Researcher: The target is reactive intermediate/imine deaminase: MIVTDPLGKVSESAKSRSVKKVETSGAPRAIGPYSQAVSAGDFLFVSGQIALDPGTGELIKGAIREQTERVLANISAILEAAGLGFNDVVKSEVFLKNMGDFNGMNEVYEARFSGPAKPARYAVEVASLPRGALVEISCTAFAGNA

The starting minibinder is: MAYKSSLSKEQKEKLRAFYDKNDSALIAARFLLRRLSRAKSEEEQEKIFANISKRIRKDVGSDAPSDIAEFEEILA

Predicted starting complex, target first:
């Protein structure tokens, strides 16, 4: 579709190709060379989240279930800032400090990703995570569902 | 037939100015509008438009556009 207003914005096709940052105070501030999320076309790419409190920036106390809840709450805030929800997520990446935490992570994850079309996913064990976190999750959302 | 806009010229300019300065809100509006344009039923359209209206009132303190065409005009 081509917008023909000569005094207005560029066409929807051209505007939708620009990369734009998405930010919210409901998630931990980006304090490095990254954004909380960026949009490109109909997609939103959400940076990996660890269990930081969005107000204090500190890693919360807790084991895998509490940290996964905080991670998914941070992701939820970012999705909401873009007008999206968990049912719009099409891909997620789970990073665990300890694979023995998989079941605890997965129980919390399942409660949030409760729709019929769950995202594609991988889950891996890593040598370490920032701040000594137990879990980090990133995701990609797609706004084209209706 | 002429179809009356729900928003004054001043109200539209206020929304445009807000979106020009707030990329997250602009992206949210564009994603919601795309979802609205793809909705398969009148009931679904009404629900999505209600969510859009609630977001606009919360973010800008303004009345919402009356339909898709008016919303597209503001975001163009």

Modeller: All the structures and binding outcomes here are computed predictions, not measurements.

Researcher: The first trial combines E44I and L75Q. Binder E44, in helix 3, only grazes target A146, and L75, in helix 4, brushes target K15. Is the pair favourable or unfavourable for binding?

Modeller: Favourable, by prediction, so this becomes the parent, the design that further substitutions build on. Neither new residue holds a steady contact. Binder R35 now rests against target N145, while R34 loses its packing with target D42 and R38 its hydrogen bond to target G144. These changes don't explain the gain.

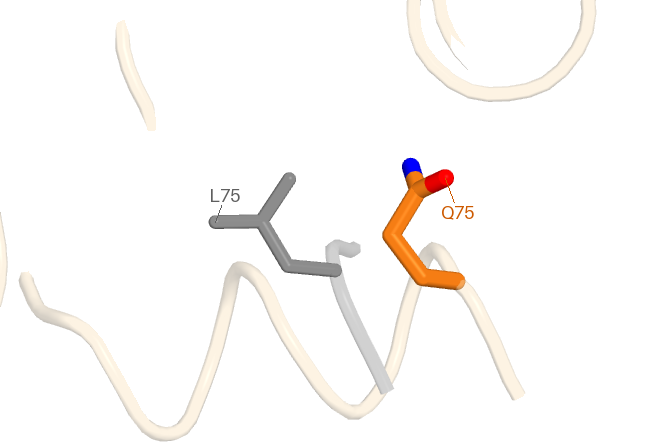
L75Q, with the old binder laid onto the new pose, the old side chain gray and the new one orange; target residues, otherwise blue, are too distant to appear. Here and below, any dashes link polar atoms that lie close in one sampled model; a bond that most other predictions lack is treated as absent in the text.

Researcher: Binder R35, in helix 2, forms a salt bridge with target D88, hydrogen-bonds to the backbone of target A143 and N145, and leans on the latter. Would R35K tighten or loosen the grip?

Modeller: Tighten it, the models suggest, and the parent takes on K35. Lysine gives up the hydrogen bonds but keeps the bridge and settles against target D88 and A143. Binder F31 gains contact with target S39 and L44, and R34 with target D42, though L26 and R30 part from target K20 and S16. The smaller cation may let the helix seat better.

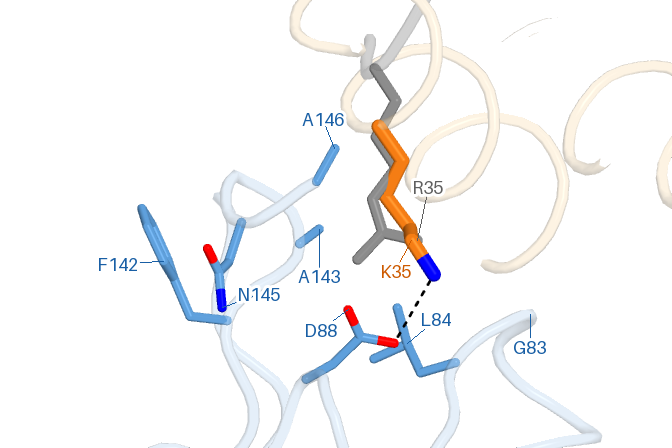
R35K beside target D88, A143 and N145.

Researcher: Binder F31, in helix 2, sits among target S39, D42, L44, A82, L84 and A143, while binder loop residue S41 has no lasting contact. Is binding enhanced by F31N with S41T?

Modeller: No, it is predicted to be diminished, and the parent stays. N31 touches target L84 and A143 and hydrogen-bonds to the backbone of target A82, but the pose shifts and binder R34 loses its packing with target D42. A small polar amide probably cannot fill this largely nonpolar pocket as the ring does.

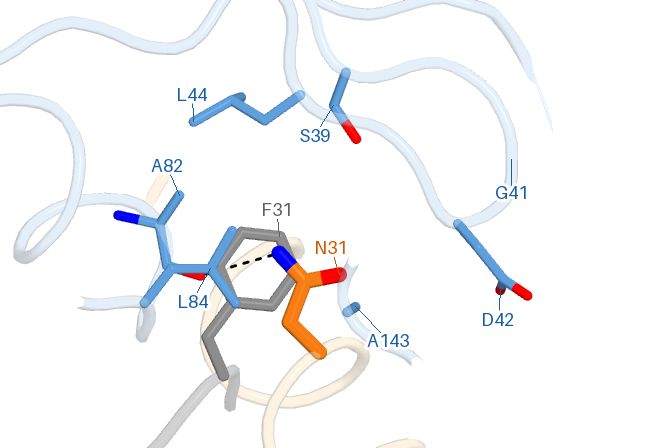
F31N among target L44, A82, L84 and A143.

Researcher: Binder K35 pairs with target D88 and touches target A143, and R38, further along helix 2, lies against target G144. Would K35I with R38S make the binder better?

Modeller: Probably not; it looks far worse, with no reliable complex predicted. Isoleucine cannot form the salt bridge, and serine is probably too short to reach the target's loop. Either loss could be responsible.

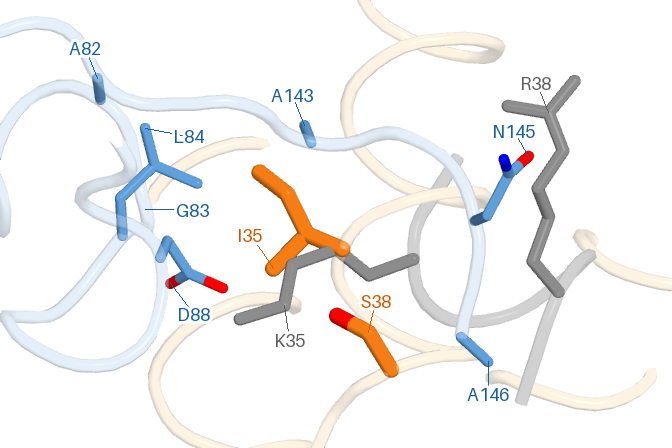
K35I and R38S with target D88, A143 and N145.

Researcher: Binder S24, in helix 2, hydrogen-bonds to the backbone of target E23, and K35 bridges to target D88. Do S24D and K35R give a better or a worse binder?

Modeller: A far worse binder, by prediction, and its placement is uncertain. Earlier designs dock with R35, so suspicion falls mainly on aspartate, which lacks serine's hydroxyl donor and brings a negative charge near target E23.

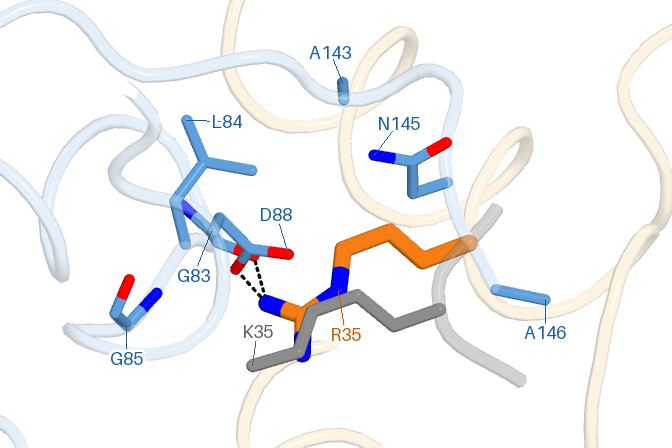
K35R near target L84, D88 and A143.

Researcher: In helix 2, binder D23 just skims target K20 and K21, and R38 meets target G144. Explain briefly how D23Q with R38Q changes binding.

Modeller: It erodes predicted binding severely, leaving no convincing docked arrangement. Both substitutions remove a charge, so lost electrostatic attraction is plausible, but their effects can't be separated.

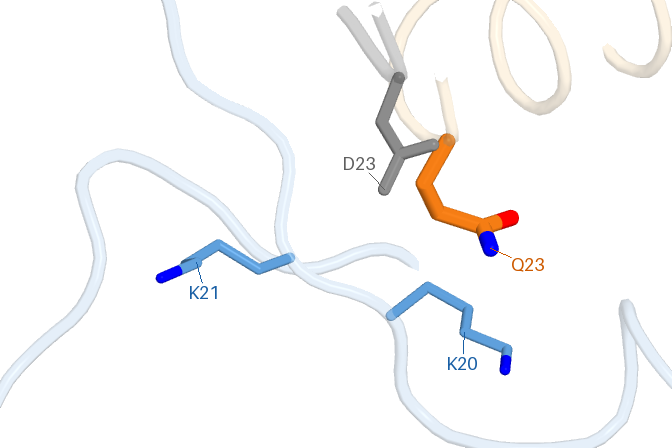
D23Q beside target K20 and K21.

Researcher: S24V alone replaces the binder serine that bonds to the backbone of target E23. Is that favourable or unfavourable?

Modeller: Strongly unfavourable in the prediction. Valine touches target V22 and A81, but the hydrogen bond is gone and binder I27 loses contact with target S39. Nonpolar contact seems a poor exchange for that bond, and the branched side chain may nudge the helix.

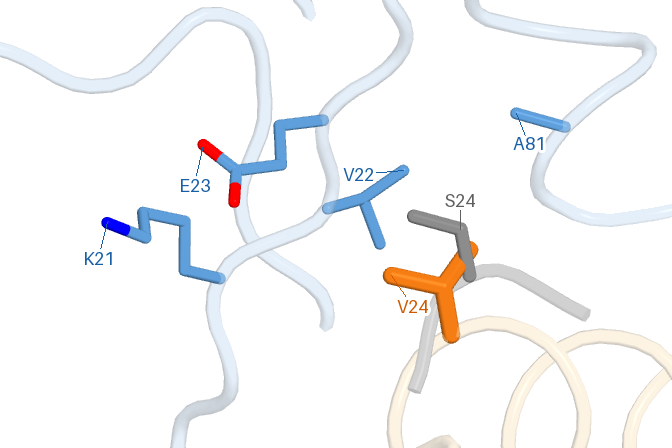
S24V with target V22, E23 and A81.

Researcher: Binder I27, in helix 2, lies across the target's strand residues K20, V22 and S39. Would I27P tighten or loosen the grip?

Modeller: Loosen it greatly, according to the models, which find no dependable binding position. Proline lacks the backbone NH that a helix needs, so it probably distorts helix 2 as well as disturbing those contacts.

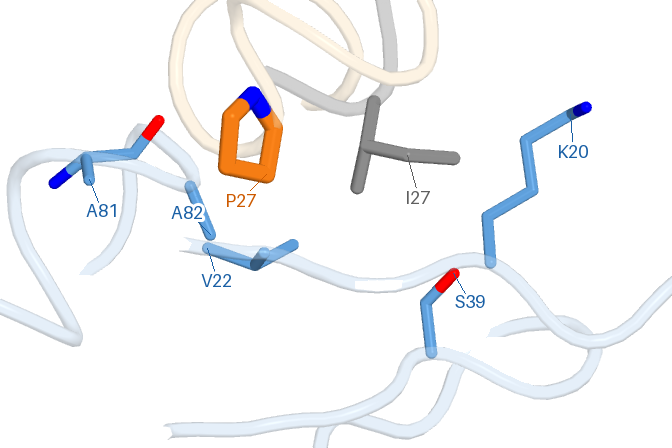
I27P laid onto the earlier design's pose, near target K20, V22 and S39.

Researcher: Binder L26, in helix 2, has no stable partner on the target, whereas K35 engages target D88 and A143. Is binding enhanced by L26K with K35L?

Modeller: No, it is expected to be sharply diminished, and no well-defined complex emerges. Leucine cannot pair with target D88, and a lysine at binder position 26 is presumably too distant to stand in. L26K may also do harm of its own.

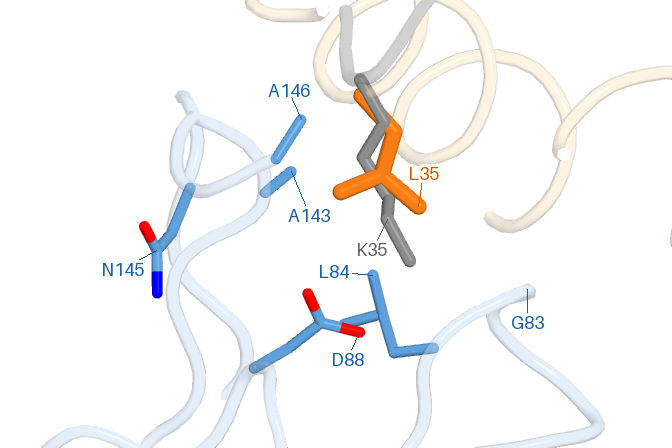
K35L laid onto the earlier design's pose, near target D88 and A143.

Researcher: Binder Q75, in helix 4, makes no sustained contact with the target. Would Q75L, which restores the starting residue, make the binder better?

Modeller: Probably, yes; predicted binding improves, and this is the new parent. L75 has no steady contact either, but binder D20 and D23 gain salt bridges with target K15 and K20, respectively. The effect may be indirect, through how the binder's helices sit together. It also hints that the first trial's gain comes from E44I.

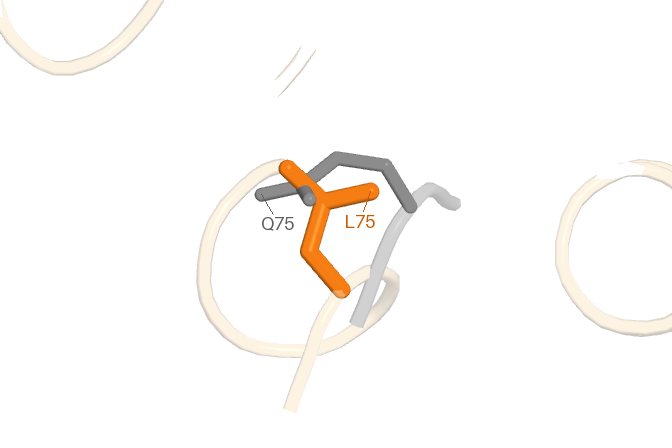
Q75L, with no target residue near enough to be drawn.

Researcher: Binder I27 touches target K20, V22 and S39, and S41, in its loop, has no regular partner. Do I27V and S41T give a better or a worse binder?

Modeller: A better binder, as modelled, and both pass into the parent. Valine keeps the same neighbours, and T41 gains none. A smaller nonpolar side chain may fit the target's strands more comfortably, but the contacts don't show which substitution helps.

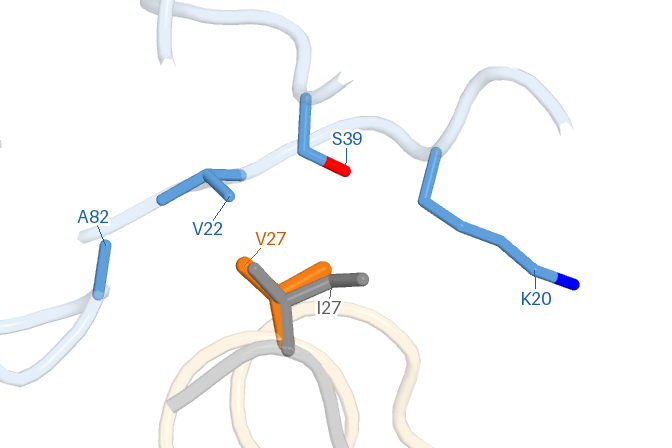
I27V against target K20, V22, S39 and A82.

Researcher: Binder F31 occupies the pocket around target L44, A82 and L84, and K35 pairs with target D88. How does F31Y with K35F change binding?

Modeller: It erodes computed binding heavily, and the binder can't be placed with confidence. Tyrosine adds a hydroxyl that the pocket may not accommodate, while phenylalanine replaces the salt bridge with uncharged bulk. Both could contribute.

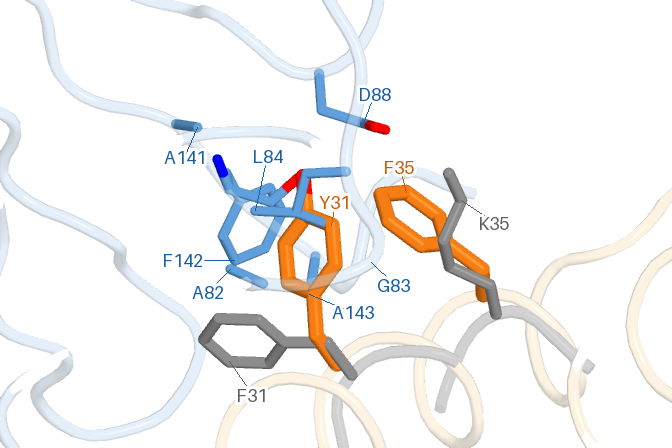
F31Y and K35F laid onto the earlier design's pose, near target A82, L84, D88 and A143.

Researcher: The binder's terminal residue, A76, has no persistent contact with the target. Is A76L favourable or unfavourable?

Modeller: Neither; the prediction looks neutral, so the parent keeps alanine. Leucine reaches target E12, but a contact from a presumably mobile chain end may be worth little.

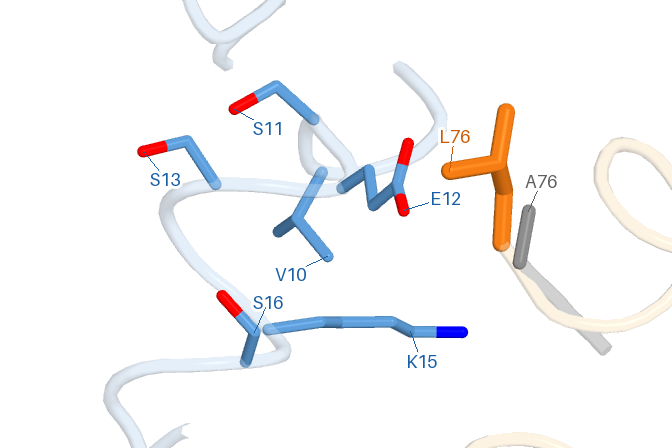
A76L near target E12, K15 and S16.

Researcher: Binder F31 fills its largely nonpolar pocket, and R38 now both touches target G144 and hydrogen-bonds to its backbone. Would F31Y with R38G tighten or loosen the grip?

Modeller: Loosen it a great deal, by prediction, with no trustworthy pose. Both variants carrying Y31 fare badly, but neither isolates it. Here glycine also removes the side chain that reaches target G144, and it may destabilise the helix.

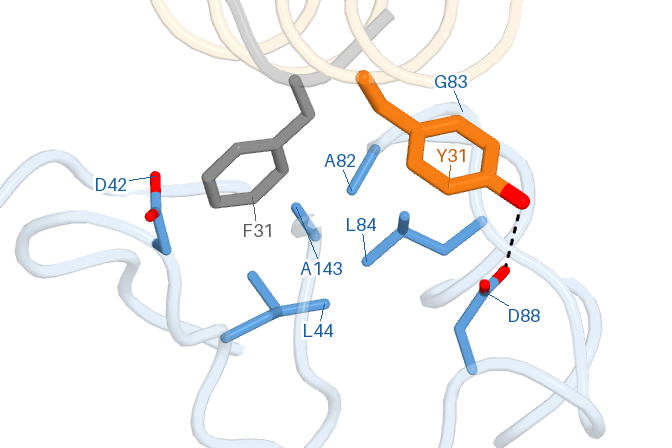
F31Y among target D42, L44, A82 and L84.

Researcher: Binder K35 bridges to target D88, and R55, in helix 3, hydrogen-bonds to the backbone of target E80. Is binding enhanced by K35Q with R55L?

Modeller: No, modelled binding is greatly diminished, and the docking is unresolved. Glutamine is polar but uncharged, and leucine's side chain cannot hydrogen-bond, so the variant probably loses anchors on both helices.

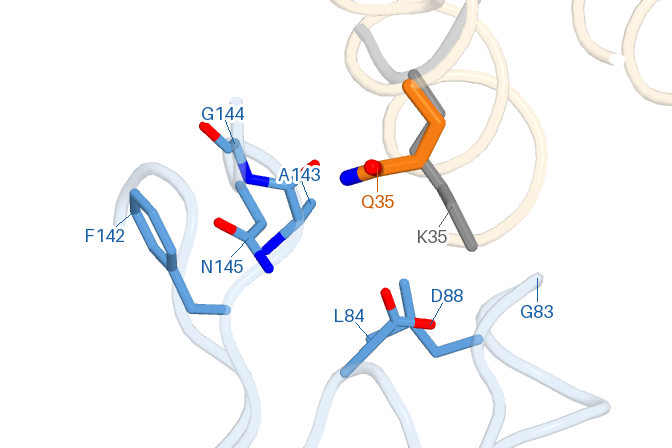
K35Q laid onto the earlier design's pose, near target D88 and A143.

Researcher: Binder R34, in helix 2, lies against target D42 and forms a salt bridge with it. Would R34L make the binder better?

Modeller: Probably not; predicted binding looks about unchanged, and R34 stays. Leucine loses the bridge but touches target D42, A143 and G144, so the added packing may offset the lost charge pair.

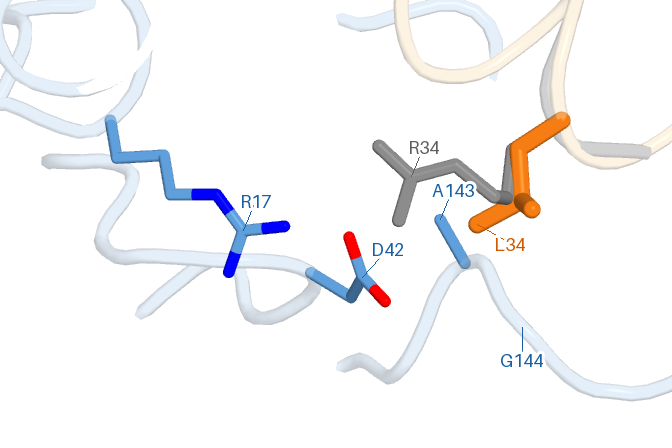
R34L beside target D42, A143 and G144.

Researcher: Binder S24 bonds to the backbone of target E23, and R30, also in helix 2, rests on target S16. Do S24N and R30T give a better or a worse binder?

Modeller: A worse binder, in the models. Asparagine keeps a bond to that backbone, but threonine hardly reaches target S16. Binder V27 gains contact with target A82, and R34 a hydrogen bond to the backbone of target G41. These apparently don't repay the cost of a larger residue at 24, a shorter one at 30, or both.

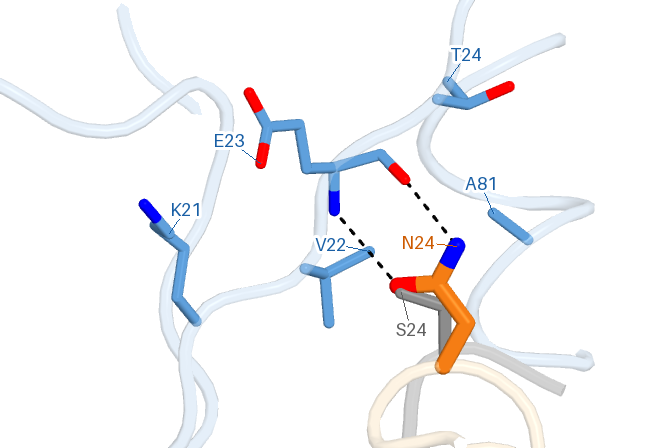
S24N with target V22, E23 and A81.

Researcher: Binder V27 nestles against target K20, V22 and S39. How does V27Q change binding?

Modeller: It erodes expected binding drastically, and no credible complex appears. Glutamine is longer and polar, which probably suits neither the space nor the nonpolar surface of target V22.

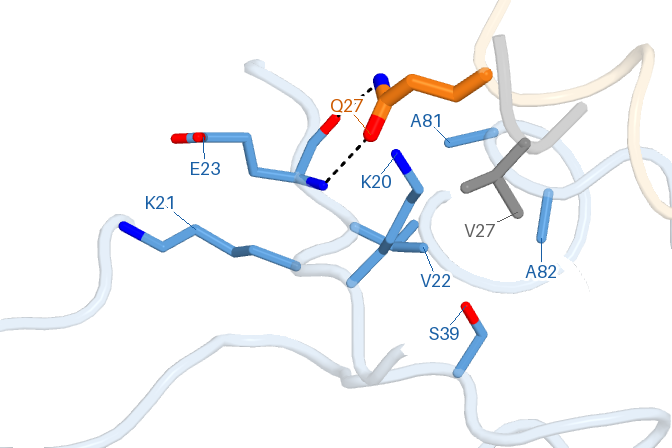
V27Q near target K20, V22 and S39.

Researcher: Binder S24 and R38 hydrogen-bond to the target's backbone at E23 and G144, respectively. Is S24F with R38K favourable or unfavourable?

Modeller: Very unfavourable, as computed, with the binding mode left undetermined. Phenylalanine is bulky and, like valine, cannot make serine's bond. Lysine keeps the charge but lacks arginine's reach and forked tip, so it may share the blame.

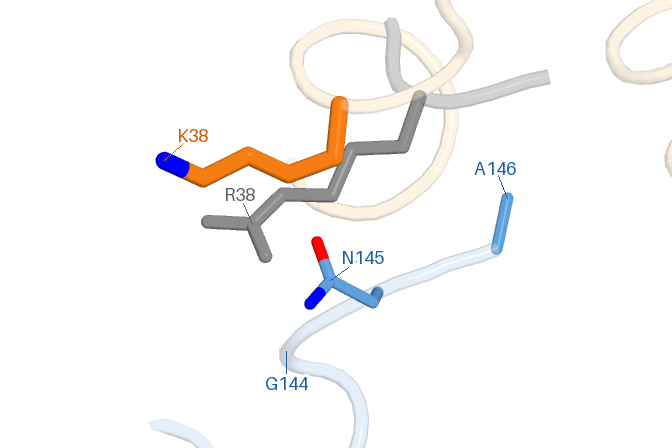
R38K beside target G144, N145 and A146.

Researcher: Which design is best overall?

Modeller: The parent that emerges from the trial of I27V with S41T. It also carries R35K and E44I, has a confidently modelled interface, and is predicted to bind far better than the start. Its sequence is: MAYKSSLSKEQKEKLRAFYDKNDSALVAARFLLRKLSRAKTEEIQEKIFANISKRIRKDVGSDAPSDIAEFEEILA

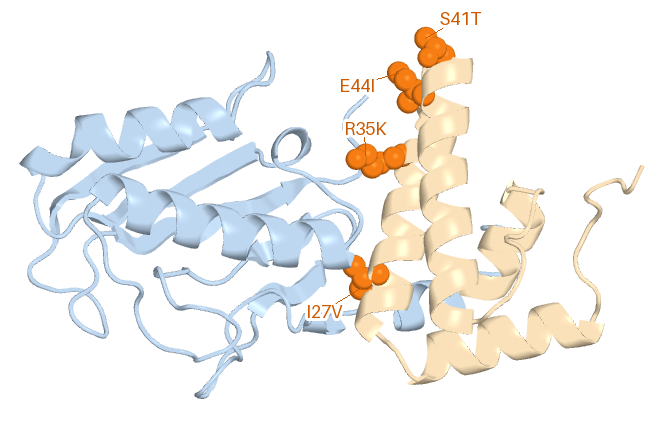
The whole final complex, with the target pale blue, the binder pale orange and the side chains that differ from the start as orange spheres.

Researcher: What does this target want from a binder?

Modeller: The predictions favour an interface carried by binder helix 2, with a nonpolar centre and polar anchors on either side. In the centre, position 27 suits a compact branched residue, valine or isoleucine, against target K20, V22 and S39. Position 31 suits phenylalanine, in the pocket lined by target L44, A82, L84 and A143.

On one side, binder position 24 favours a small hydrogen-bonding serine for the backbone of target E23, with D23 pairing with target K20. On the other, binder position 35 favours a positive charge for target D88, lysine more than arginine. Binder R38 and R55 bond to the backbone of target G144 and E80 and look worth keeping, although they, like D23 and F31, are only ever changed alongside another residue. Binder positions 34 and 76 tolerate leucine without gain.

The predictions argue against proline or glutamine at 27 and valine at 24. Less directly, from paired substitutions, they also disfavour an acidic or larger residue at 24, added polarity at 31, an uncharged residue at 35 and a shorter one at 38.